User: The target is L-threonylcarbamoyladenylate synthase from Saprospiraceae, possibly a single domain of it: MNKESLQKIIDQAVNVLHQGGVLLYPADTIWGIGCDALQAEAVKKVYEIKGRNYSKPLIVLVANLEQLFEVVTSVHPRIDTLLHFHERPLTVIYPAVREAYRHLAGPDGTIGVRVVKSGFCHELLETFGKPLVSTSANISGEPSPTKFGTISSEIISQVDYALPAFTEKEMTGTPSVIARYDANGELDFIRFVQ

The starting binder is an antibody Fv, numbered sequentially along each chain: VH: QVQLVESGGVVVQPGGSLRLSCAASGFDISESYMHWVRQAPGKGLEWVSLIHPETSYIHYSDSVKGRFTISRDNSKNSLYLQMNSLRTEDTALYYCAKVDLGIGLRYTMDAWGQGTLVTVSS VL: QSVLTQPPSASGTPGQRVTISCSGSSANSDVKFPNWYQHLPGTAPKLLIYSSNQRHSGVPDRFSGSKSGTSASLAISGLQSEDEADYYCAAKDSGGSVVFGGGTKLTVL

Computed backbone of the complex, before any changes:
């Protein structure tokens, strides 16, 4: 598929996001359901489609540190270094979220954010220019959606735009590594993906 | 260039069966949402059915569910509509349509055929 | 049940601006990302507007689309005689089906 076709797909996805729509899209890891993180009604639709308990927070994808600072109030000094050298997708659970994104915070006030460094998902995020909500595109308890063909027709029927299957080429196929801040403000890795 | 050519429309009696075909060229049918849409004489457009590029997702309008079956043959780059238990209200011009990959909404039908006429009468 | 309501007819003179509305029910409005089609009898329908307000390739900029709440509008400015046609809105309902409006016959006087 050529660059013009990919750019048309990205442009349409961004148009849907700006209008408060819900995407089915290839994250850097696995297929996800997502929306504009600032649009609380769109976030509500994502929860409804997923059938997810509202107390279980979604994660946010951003393209770069500038977008990360839009979501969180402080960033550990080593995050830039980790993003530069860490090859696997990394989600960090940040202790404090900016007011505009408080609807995404978990019960403890924390928010999970992943900086997506490259690939189709990065290009989507760069073009969108704003944080994107993400959750896996599977019904609770079912396997991770590593291929478009495994995504249930129920999810496909409820999203506003399902991106074409061929956009999945650059996914890792496994969930991200997770880190959080410990009591001393240092990073603690709490999920290692085999 | 994209082209869709429907065929198979004929006069048929109520209760009968008929299979419509749509030959596609200029694109790969296996990579597009494909639709059937019909227009009864003197009426507006009515959506009939869609089939997903991966084939696993098929959806029908309530007016045809249980009687019509959409399918495709990727080796022939062709879409089909098997119509059973036909009724007089199924009389219409039947269009085949595709979705532009770049604009991506499942019902954004950017290319249509000229239609094939199905007449259901005794 | 999802219904998209359009006026059955509209008219204007060359050079005028004409709008055509498309409304869903307030209790069950699924006019999300409406499309607009132009249909000249005896020809295939033609996509004009997709995703509420995006012009399809090759469509003149005097055609525009908008959406507000449960309603969508197609506007044609600088009306021309070749704009005389049937116009349909379409959208997805909550069940995943596609719904067309009843159509509007535009006459250019």
């Amino acid at each position: 598929m050529n660059k013009e076709s990919l750019q048309k797909i990205i442009d349409q996805a961004v148009n849907v996001l700006h209008q408060g729509g819900v995407l089915l899209y290839p994250a850097d890891t696995i297929w996800g359901i997502g929306c504009d993180a600032l649009q609380a009604e769109a976030v509500k639709k994502v929860y409804e489609i997923k059938g997810r308990n509202y107390s279980k927070p979604l994660i946010v994808l951003v393209a770069n540190l500038e977008q990360l600072f839009e979501v969180v109030t402080s960033v550990h000094p080593r995050i830039d270094t980790l993003l530069h050298f860490h090859e696997r997708p990394l989600t960090v659970i940040y202790p404090a979220v900016r007011e505009a994104y408080r609807h995404l915070a978990g019960p403890d006030g924390t928010i999970g954010v992943r900086v997506v460094k490259s690939g189709f998902c990065h290009e989507l995020l760069e073009t969108f220019g704003k944080p994107l909500v993400s959750t896996s595109a599977n019904i609770s308890g079912e396997p991770s959606p590593t291929k478009f063909g495994t995504i249930s027709s129920e999810i496909i029927s409820q999203v506003d735009y399902a991106l074409p299957a061929f956009t999945e080429k650059e996914m890792t196929g496994t969930p991200s590594v997770i880190a959080r801040y410990d009591a001393n403000g240092e990073l603690d890795f709490i999920r290692f993906v085999q | 260039q994209v082209q869709l050519v429907e065929s198979g429309g004929v006069v048929v009696q109520p209760g009968g069966s008929l299979r419509l075909s749509c030959a596609a060229s200029g694109f790969d049918i296996s990579e597009s949402y494909m639709h059937w849409v019909r227009q009864a004489p003197g009426k507006g457009l009515e959506w009939v059915s869609l089939i997903h590029p991966e084939t696993s997702y098929i959806h029908y309008s309530d007016s045809v569910k249980g009687r019509f079956t959409i399918s495709r043959d990727n080796s022939k780059n062709s879409l089909y509509l098997q119509m059973n238990s036909l009724r007089t209200e199924d009389t219409a011009l039947y269009y085949c349509a595709k979705v532009d990959l770049g604009i991506g909404l499942r019902y954004t039908m950017d290319a249509w055929g000229q239609g094939t006429l199905v007449t259901v009468s005794s | 049940q999802s219904v998209l309501t359009q006026p059955p007819s509209a008219s204007g003179t060359p050079g005028q601006r004409v709008t055509i509305s498309c409304s869903g029910s307030s209790a069950n409005s699924d006019v999300k990302f409406p499309n607009w089609y132009q249909h000249l009898p005896g020809t295939a329908p033609k996509l004009l507007i997709y995703s509420s307000n995006q012009r399809h390739s090759g469509v003149p900029d005097r055609f525009s689309g908008s959406k507000s709440g449960t309603s969508a509008s197609l506007a044609i400015s600088g009306l021309q005689s070749e704009d005389e046609a049937d116009y349909y809105c379409a959208a997805k309902d909550s069940g995943g089906s596609v719904v067309f409006g009843g159509g509007t016959k535009l006459t250019v006087l």

Where does it sit?

Reply: The site combines the target's N-terminal helix, including Lys8, Gln12 and Gln19, with the helices and loop from Phe148 to Phe166. Every structure and effect here is a prediction, with no binding measurements behind it.

User: What does heavy Glu54Arg/Asp100Gly do?

Reply: It is predicted to bind worse. Glu54 lay against target Phe148 and Ala165, and Asp100 formed a salt bridge with target Lys8. The variant cannot be placed reliably, and neither mutation can be singled out. The start remains the incumbent, the design to beat.

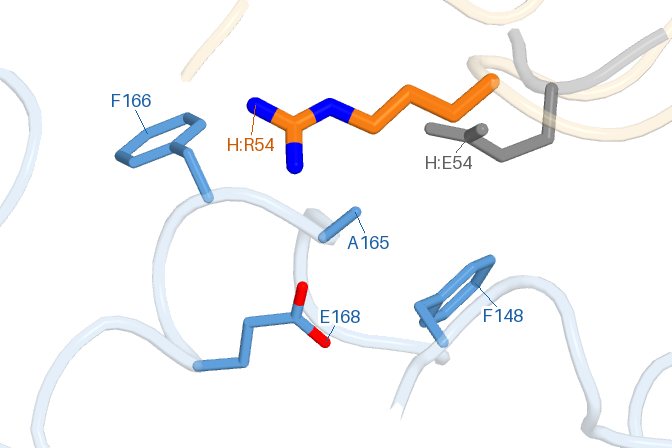
Heavy Glu54Arg near target Phe148, Ala165 and Phe166, with the old side chain gray, the new orange and target residues blue. In every panel, a dashed line is a polar contact in that particular model; only those that persist from model to model count as bonds in the text.

User: And heavy Arg106Thr, in CDR-H3?

Reply: It is predicted to be neutral and is not kept. Arginine hydrogen-bonded to the target's Ile156 backbone and touched Ser157; threonine makes no lasting contact. Heavy Ile103 loses its bond to target Gln12, while light Lys92 gains one to the target's Val159 backbone, perhaps compensating.

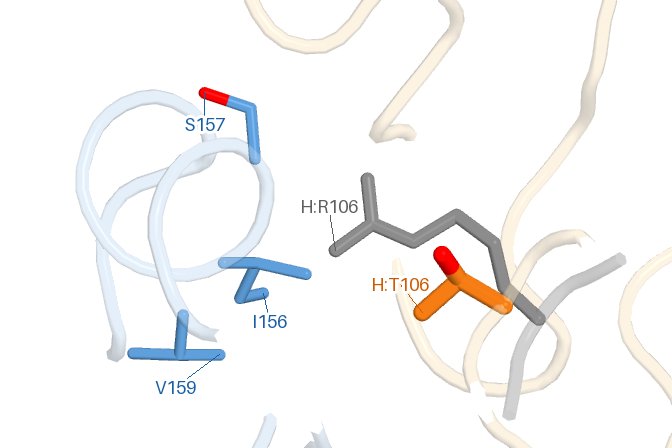
Heavy Arg106Thr with target Ile156, Ser157 and Val159.

User: What about light Lys32Arg, in CDR-L1?

Reply: This is predicted to boost binding and becomes the incumbent. Lysine paired with target Asp160 near the like-charged Lys45. Arginine keeps the salt bridge, rests against Asp160 and hydrogen-bonds to the target's Gly20 backbone, plausibly because its broad guanidinium can serve several partners. Heavy Asp100's bridge to target Lys8 disappears.

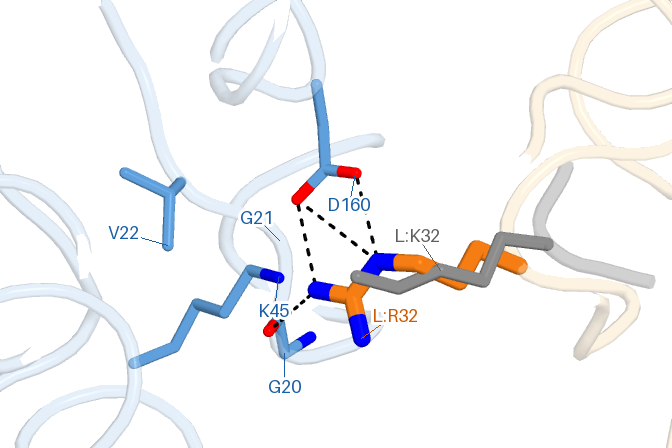
Light Lys32Arg with target Gly20, Lys45 and Asp160.

User: How does heavy Tyr57Trp fare?

Reply: It underperforms in silico. In CDR-H2, tyrosine covered target Ser153 and Ile156; tryptophan covers Ser153 and Ser157. Trading a hydrophobic partner for a polar one may be the cost, even though heavy Glu54 gains contact with target Phe148.

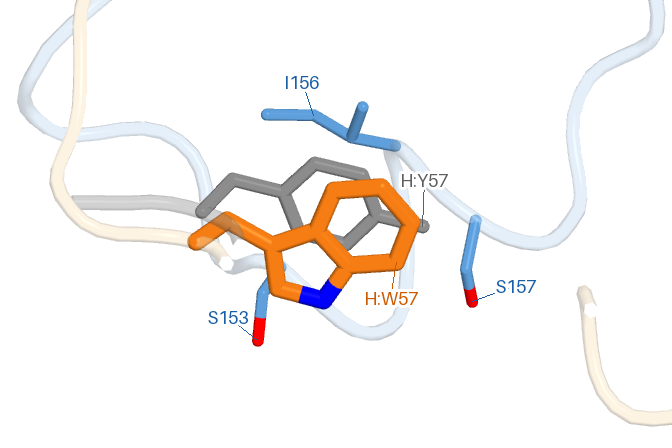
Heavy Tyr57Trp with target Ser153, Ile156 and Ser157.

User: And light Phe33Trp/Gly96Asn?

Reply: The pair is predicted to bind far worse. Phe33 nestled among target Val16, Gln19, Gly21 and Asp160, while Gly96, in CDR-L3, only grazed Ser157. No dependable complex emerges. Tryptophan may be too bulky, but the asparagine could also be responsible.

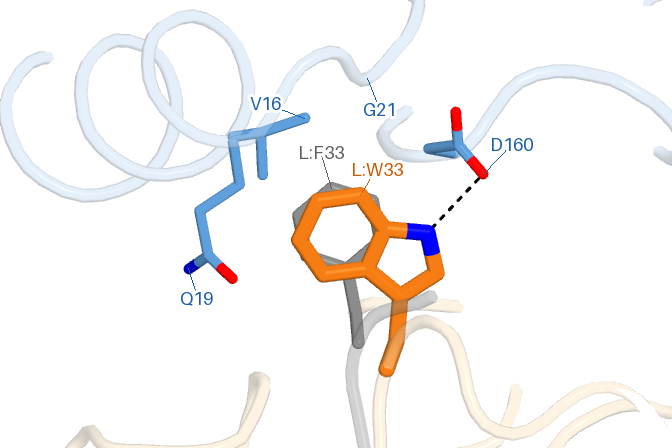
Light Phe33Trp with target Val16, Gln19, Gly21 and Asp160.

User: What about light Phe33Arg alone?

Reply: It is predicted to be strongly deleterious, again with no trustworthy placement. Although target Asp160 is nearby, a flexible, charged side chain probably cannot replace the ring's fit against Val16 and Gly21.

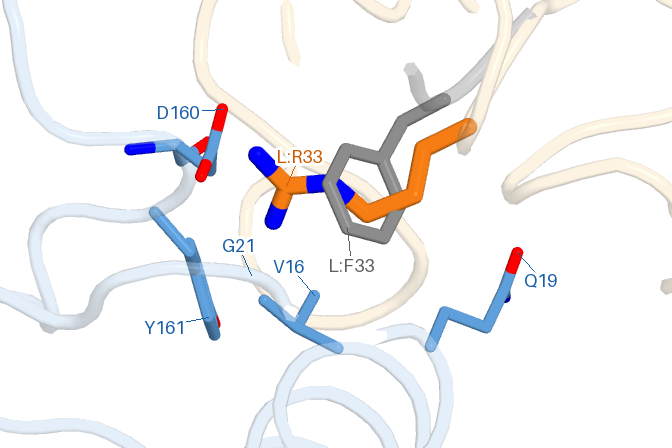
Light Phe33Arg, overlaid on the earlier design's pose, with target Val16, Gln19, Gly21 and Asp160.

User: What happens with heavy Arg106Thr/light Ser52Asn?

Reply: This step outperforms in silico, and both mutations are kept. Thr106 gives up arginine's bonds to the target backbone at Ile156, Ser157 and Val159, and light Lys92 again picks up Val159. In CDR-L2, Asn52 bonds to target Gln19 as serine did, while light Ser51 loses its bond to target Asn15. Threonine's earlier neutrality hints at a role for asparagine, but the background differs, so the credit stays with the pair.

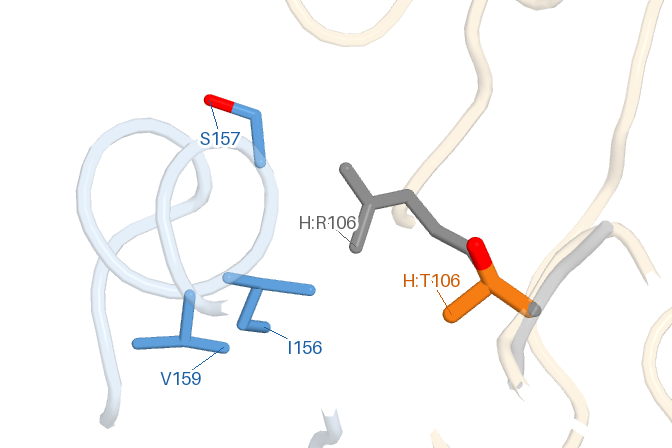
Heavy Arg106Thr with target Ile156, Ser157 and Val159.

User: And heavy Gly102Tyr, in CDR-H3?

Reply: It is predicted to bind better and becomes the incumbent. Glycine skimmed target Lys8, Ile9 and Gln12. Tyrosine lies against Ser5, Lys8, Ile9 and Phe166, and its backbone bonds to Tyr161. The ring seems to fill a partly hydrophobic space between the site's two halves. Neighbouring heavy Leu101 gives up its own Tyr161 bond and trades target Pro164 for Phe166.

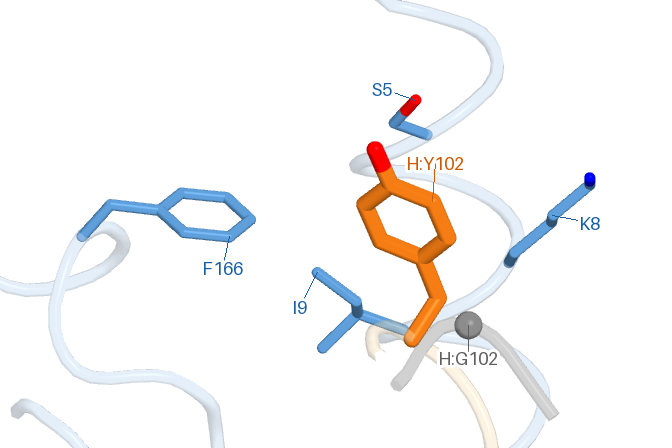
Heavy Gly102Tyr with target Ser5, Lys8, Ile9 and Phe166.

User: What does heavy Gly104Pro do?

Reply: It is predicted to diminish binding. Glycine only brushed target Tyr161, whereas proline contacts Gln12, Val16 and Tyr161. Despite new contacts elsewhere too, the backbone bonds from heavy Tyr102 to target Tyr161 and heavy Ile103 to target Gln12 vanish, and heavy Leu105 leaves Tyr161. The loop may need glycine's conformational freedom.

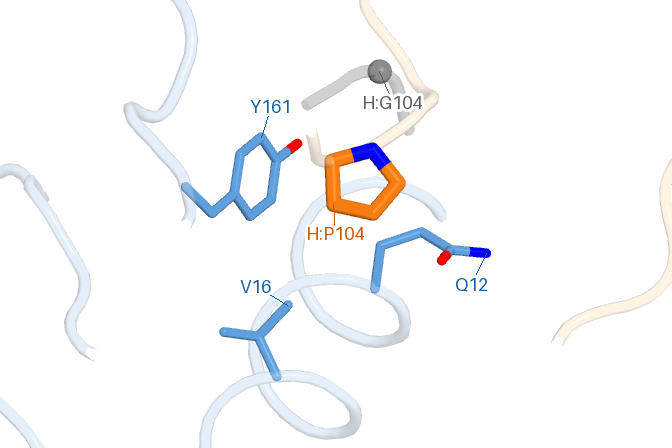
Heavy Gly104Pro with target Gln12, Val16 and Tyr161.

User: And heavy Ile103Leu?

Reply: It underperforms in silico. Leucine retains the backbone bond to target Gln12 but loses isoleucine's side-chain fit against it. Heavy Tyr102 reaches target Met1 and drops its Tyr161 bond, suggesting that side-chain shape here helps position the loop.

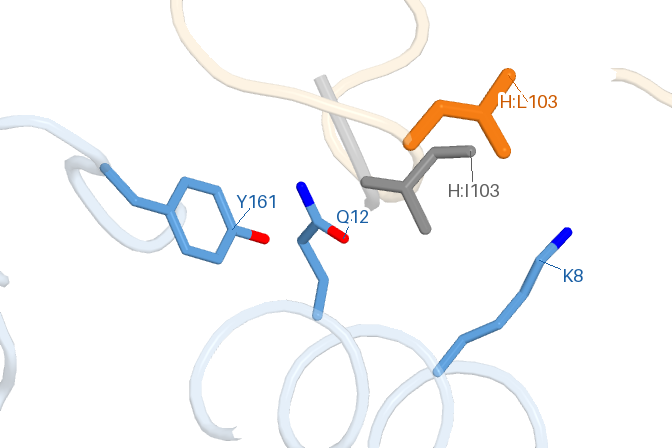
Heavy Ile103Leu with target Lys8, Gln12 and Tyr161.

User: How about light Ser51His?

Reply: It is predicted to bind much worse. Histidine preserves serine's bonds to target Gln12 and Gln19 and also leans on Gln12. Heavy Tyr57 loses target Ile156, but other heavy-chain contacts appear, so the contacts do not explain so large a drop.

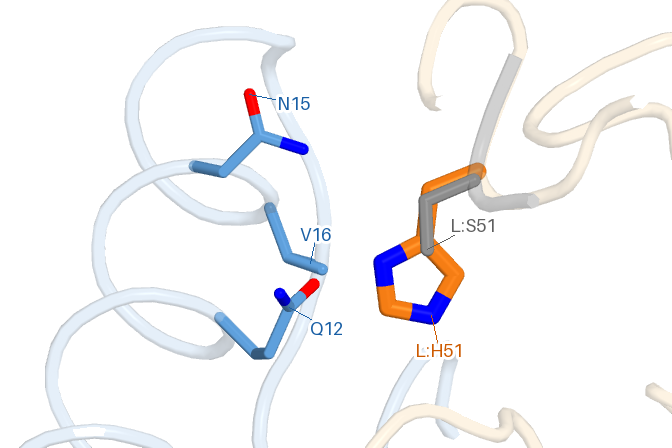
Light Ser51His with target Gln12, Asn15 and Val16.

User: And light Arg32Ile?

Reply: This is predicted to diminish binding sharply. Isoleucine hardly reaches target Gln19 and Lys45, and the Asp160 salt bridge is gone. That pairing apparently outweighs any repulsion between arginine and Lys45.

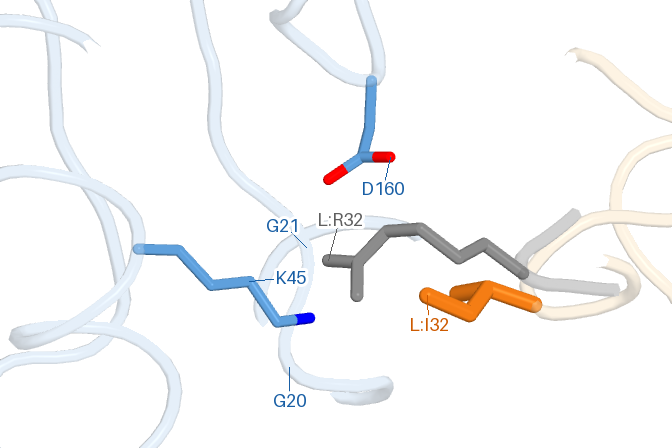
Light Arg32Ile with target Gly20, Lys45 and Asp160.

User: What about heavy Gly104Lys?

Reply: It is predicted to be highly deleterious. Lysine, like glycine, only grazes target Tyr161, and its neighbours rearrange: heavy Ile103 loses its bond to target Gln12, Leu101 leaves Phe166, and Tyr102 leaves Ser5. As with proline, replacing glycine seems to distort the loop.

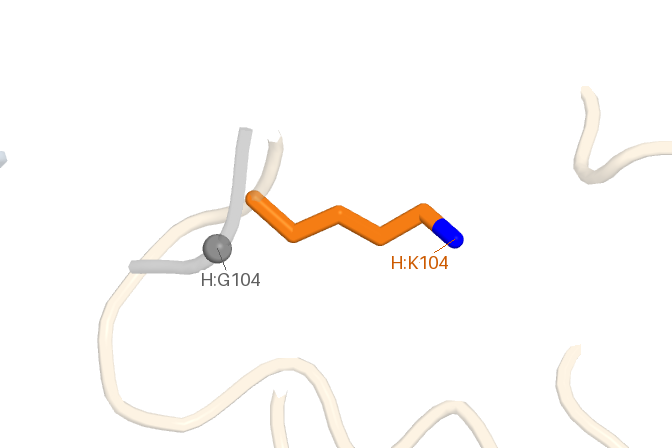
Heavy Gly104Lys, with no target residue near enough to draw.

User: And heavy Pro53Glu/Gly104Pro?

Reply: The combination is predicted to bind worse. Neither residue at position 53, in CDR-H2, holds a target contact. Pro104 rests on target Tyr161, and the backbone bonds of heavy Tyr102 and Ile103 disappear again. This resembles Gly104Pro alone, leaving glutamate's effect unclear.

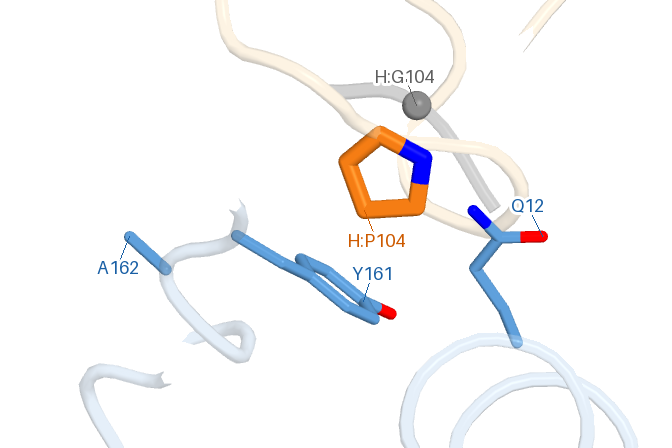
Heavy Gly104Pro with target Gln12, Tyr161 and Ala162.

User: What does heavy Ile103Pro do?

Reply: It underperforms in silico. Like leucine, proline keeps the backbone bond to target Gln12 without isoleucine's close fit against it. Heavy Leu101 gains target Pro164, but that apparently cannot compensate.

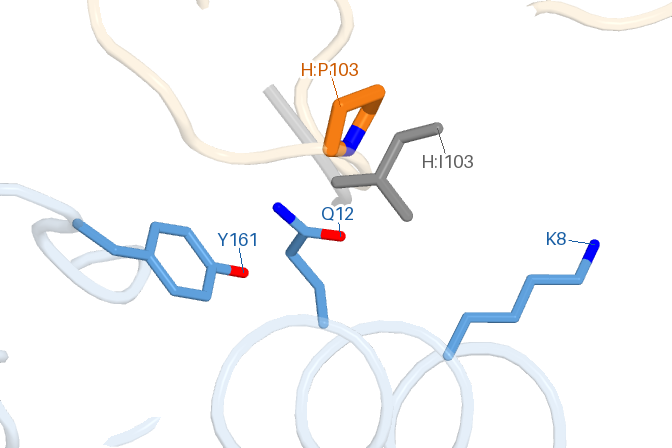
Heavy Ile103Pro with target Lys8, Gln12 and Tyr161.

User: And heavy Tyr102Gly/light Asn52Ser?

Reply: This double reversion is predicted to be deleterious. Glycine gives up tyrosine's contacts with target Ser5, Lys8, Ile9 and Phe166 and its Tyr161 bond, merely skimming the surface. Serine still bonds to target Gln19. Losing the ring fits the earlier single mutation, though serine's share is unresolved.

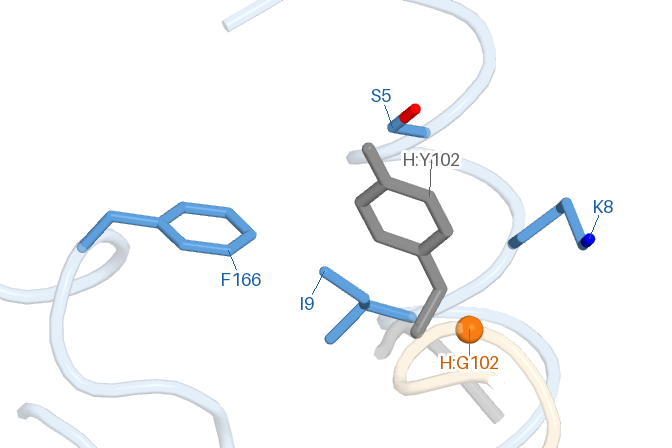
Heavy Tyr102Gly with target Ser5, Lys8, Ile9 and Phe166.

User: Which design comes out best?

Reply: The incumbent, carrying heavy Gly102Tyr/Arg106Thr and light Lys32Arg/Ser52Asn, is predicted to bind far better than the start, with moderate confidence in its interface: VH: QVQLVESGGVVVQPGGSLRLSCAASGFDISESYMHWVRQAPGKGLEWVSLIHPETSYIHYSDSVKGRFTISRDNSKNSLYLQMNSLRTEDTALYYCAKVDLYIGLTYTMDAWGQGTLVTVSS VL: QSVLTQPPSASGTPGQRVTISCSGSSANSDVRFPNWYQHLPGTAPKLLIYSNNQRHSGVPDRFSGSKSGTSASLAISGLQSEDEADYYCAAKDSGGSVVFGGGTKLTVL

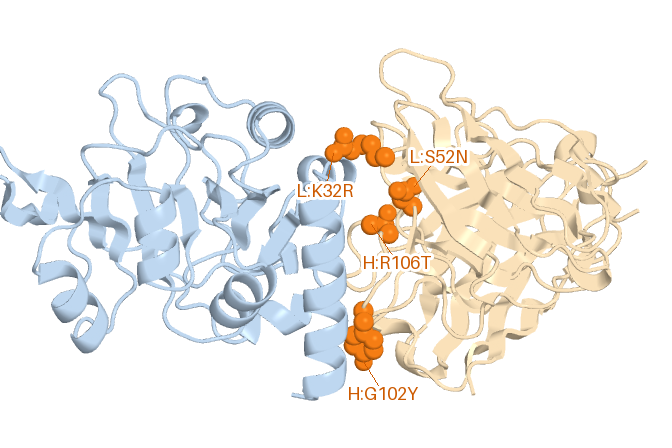
The whole final complex, target pale blue and binder pale orange, with side chains that differ from the start as orange spheres.

User: What does this target want from a binder?

Reply: In CDR-H3, the predictions favor tyrosine at heavy 102 against target Ile9 and Phe166, isoleucine at 103 against Gln12, and glycine at 104, apparently preserving the loop's backbone bonds to Gln12 and Tyr161. Heavy 106 can do without arginine, while heavy 57 prefers tyrosine to tryptophan beside target Ile156.

On the light chain, they favor arginine at 32 for target Asp160, phenylalanine at 33 against Val16 and Gly21, and small polar residues, Ser51 and Asn52, bonding to Gln12 and Gln19. They argue against removing the charge at light 32, putting arginine at 33 or histidine at 51, and adding contacts at the expense of the CDR-H3 backbone bonds.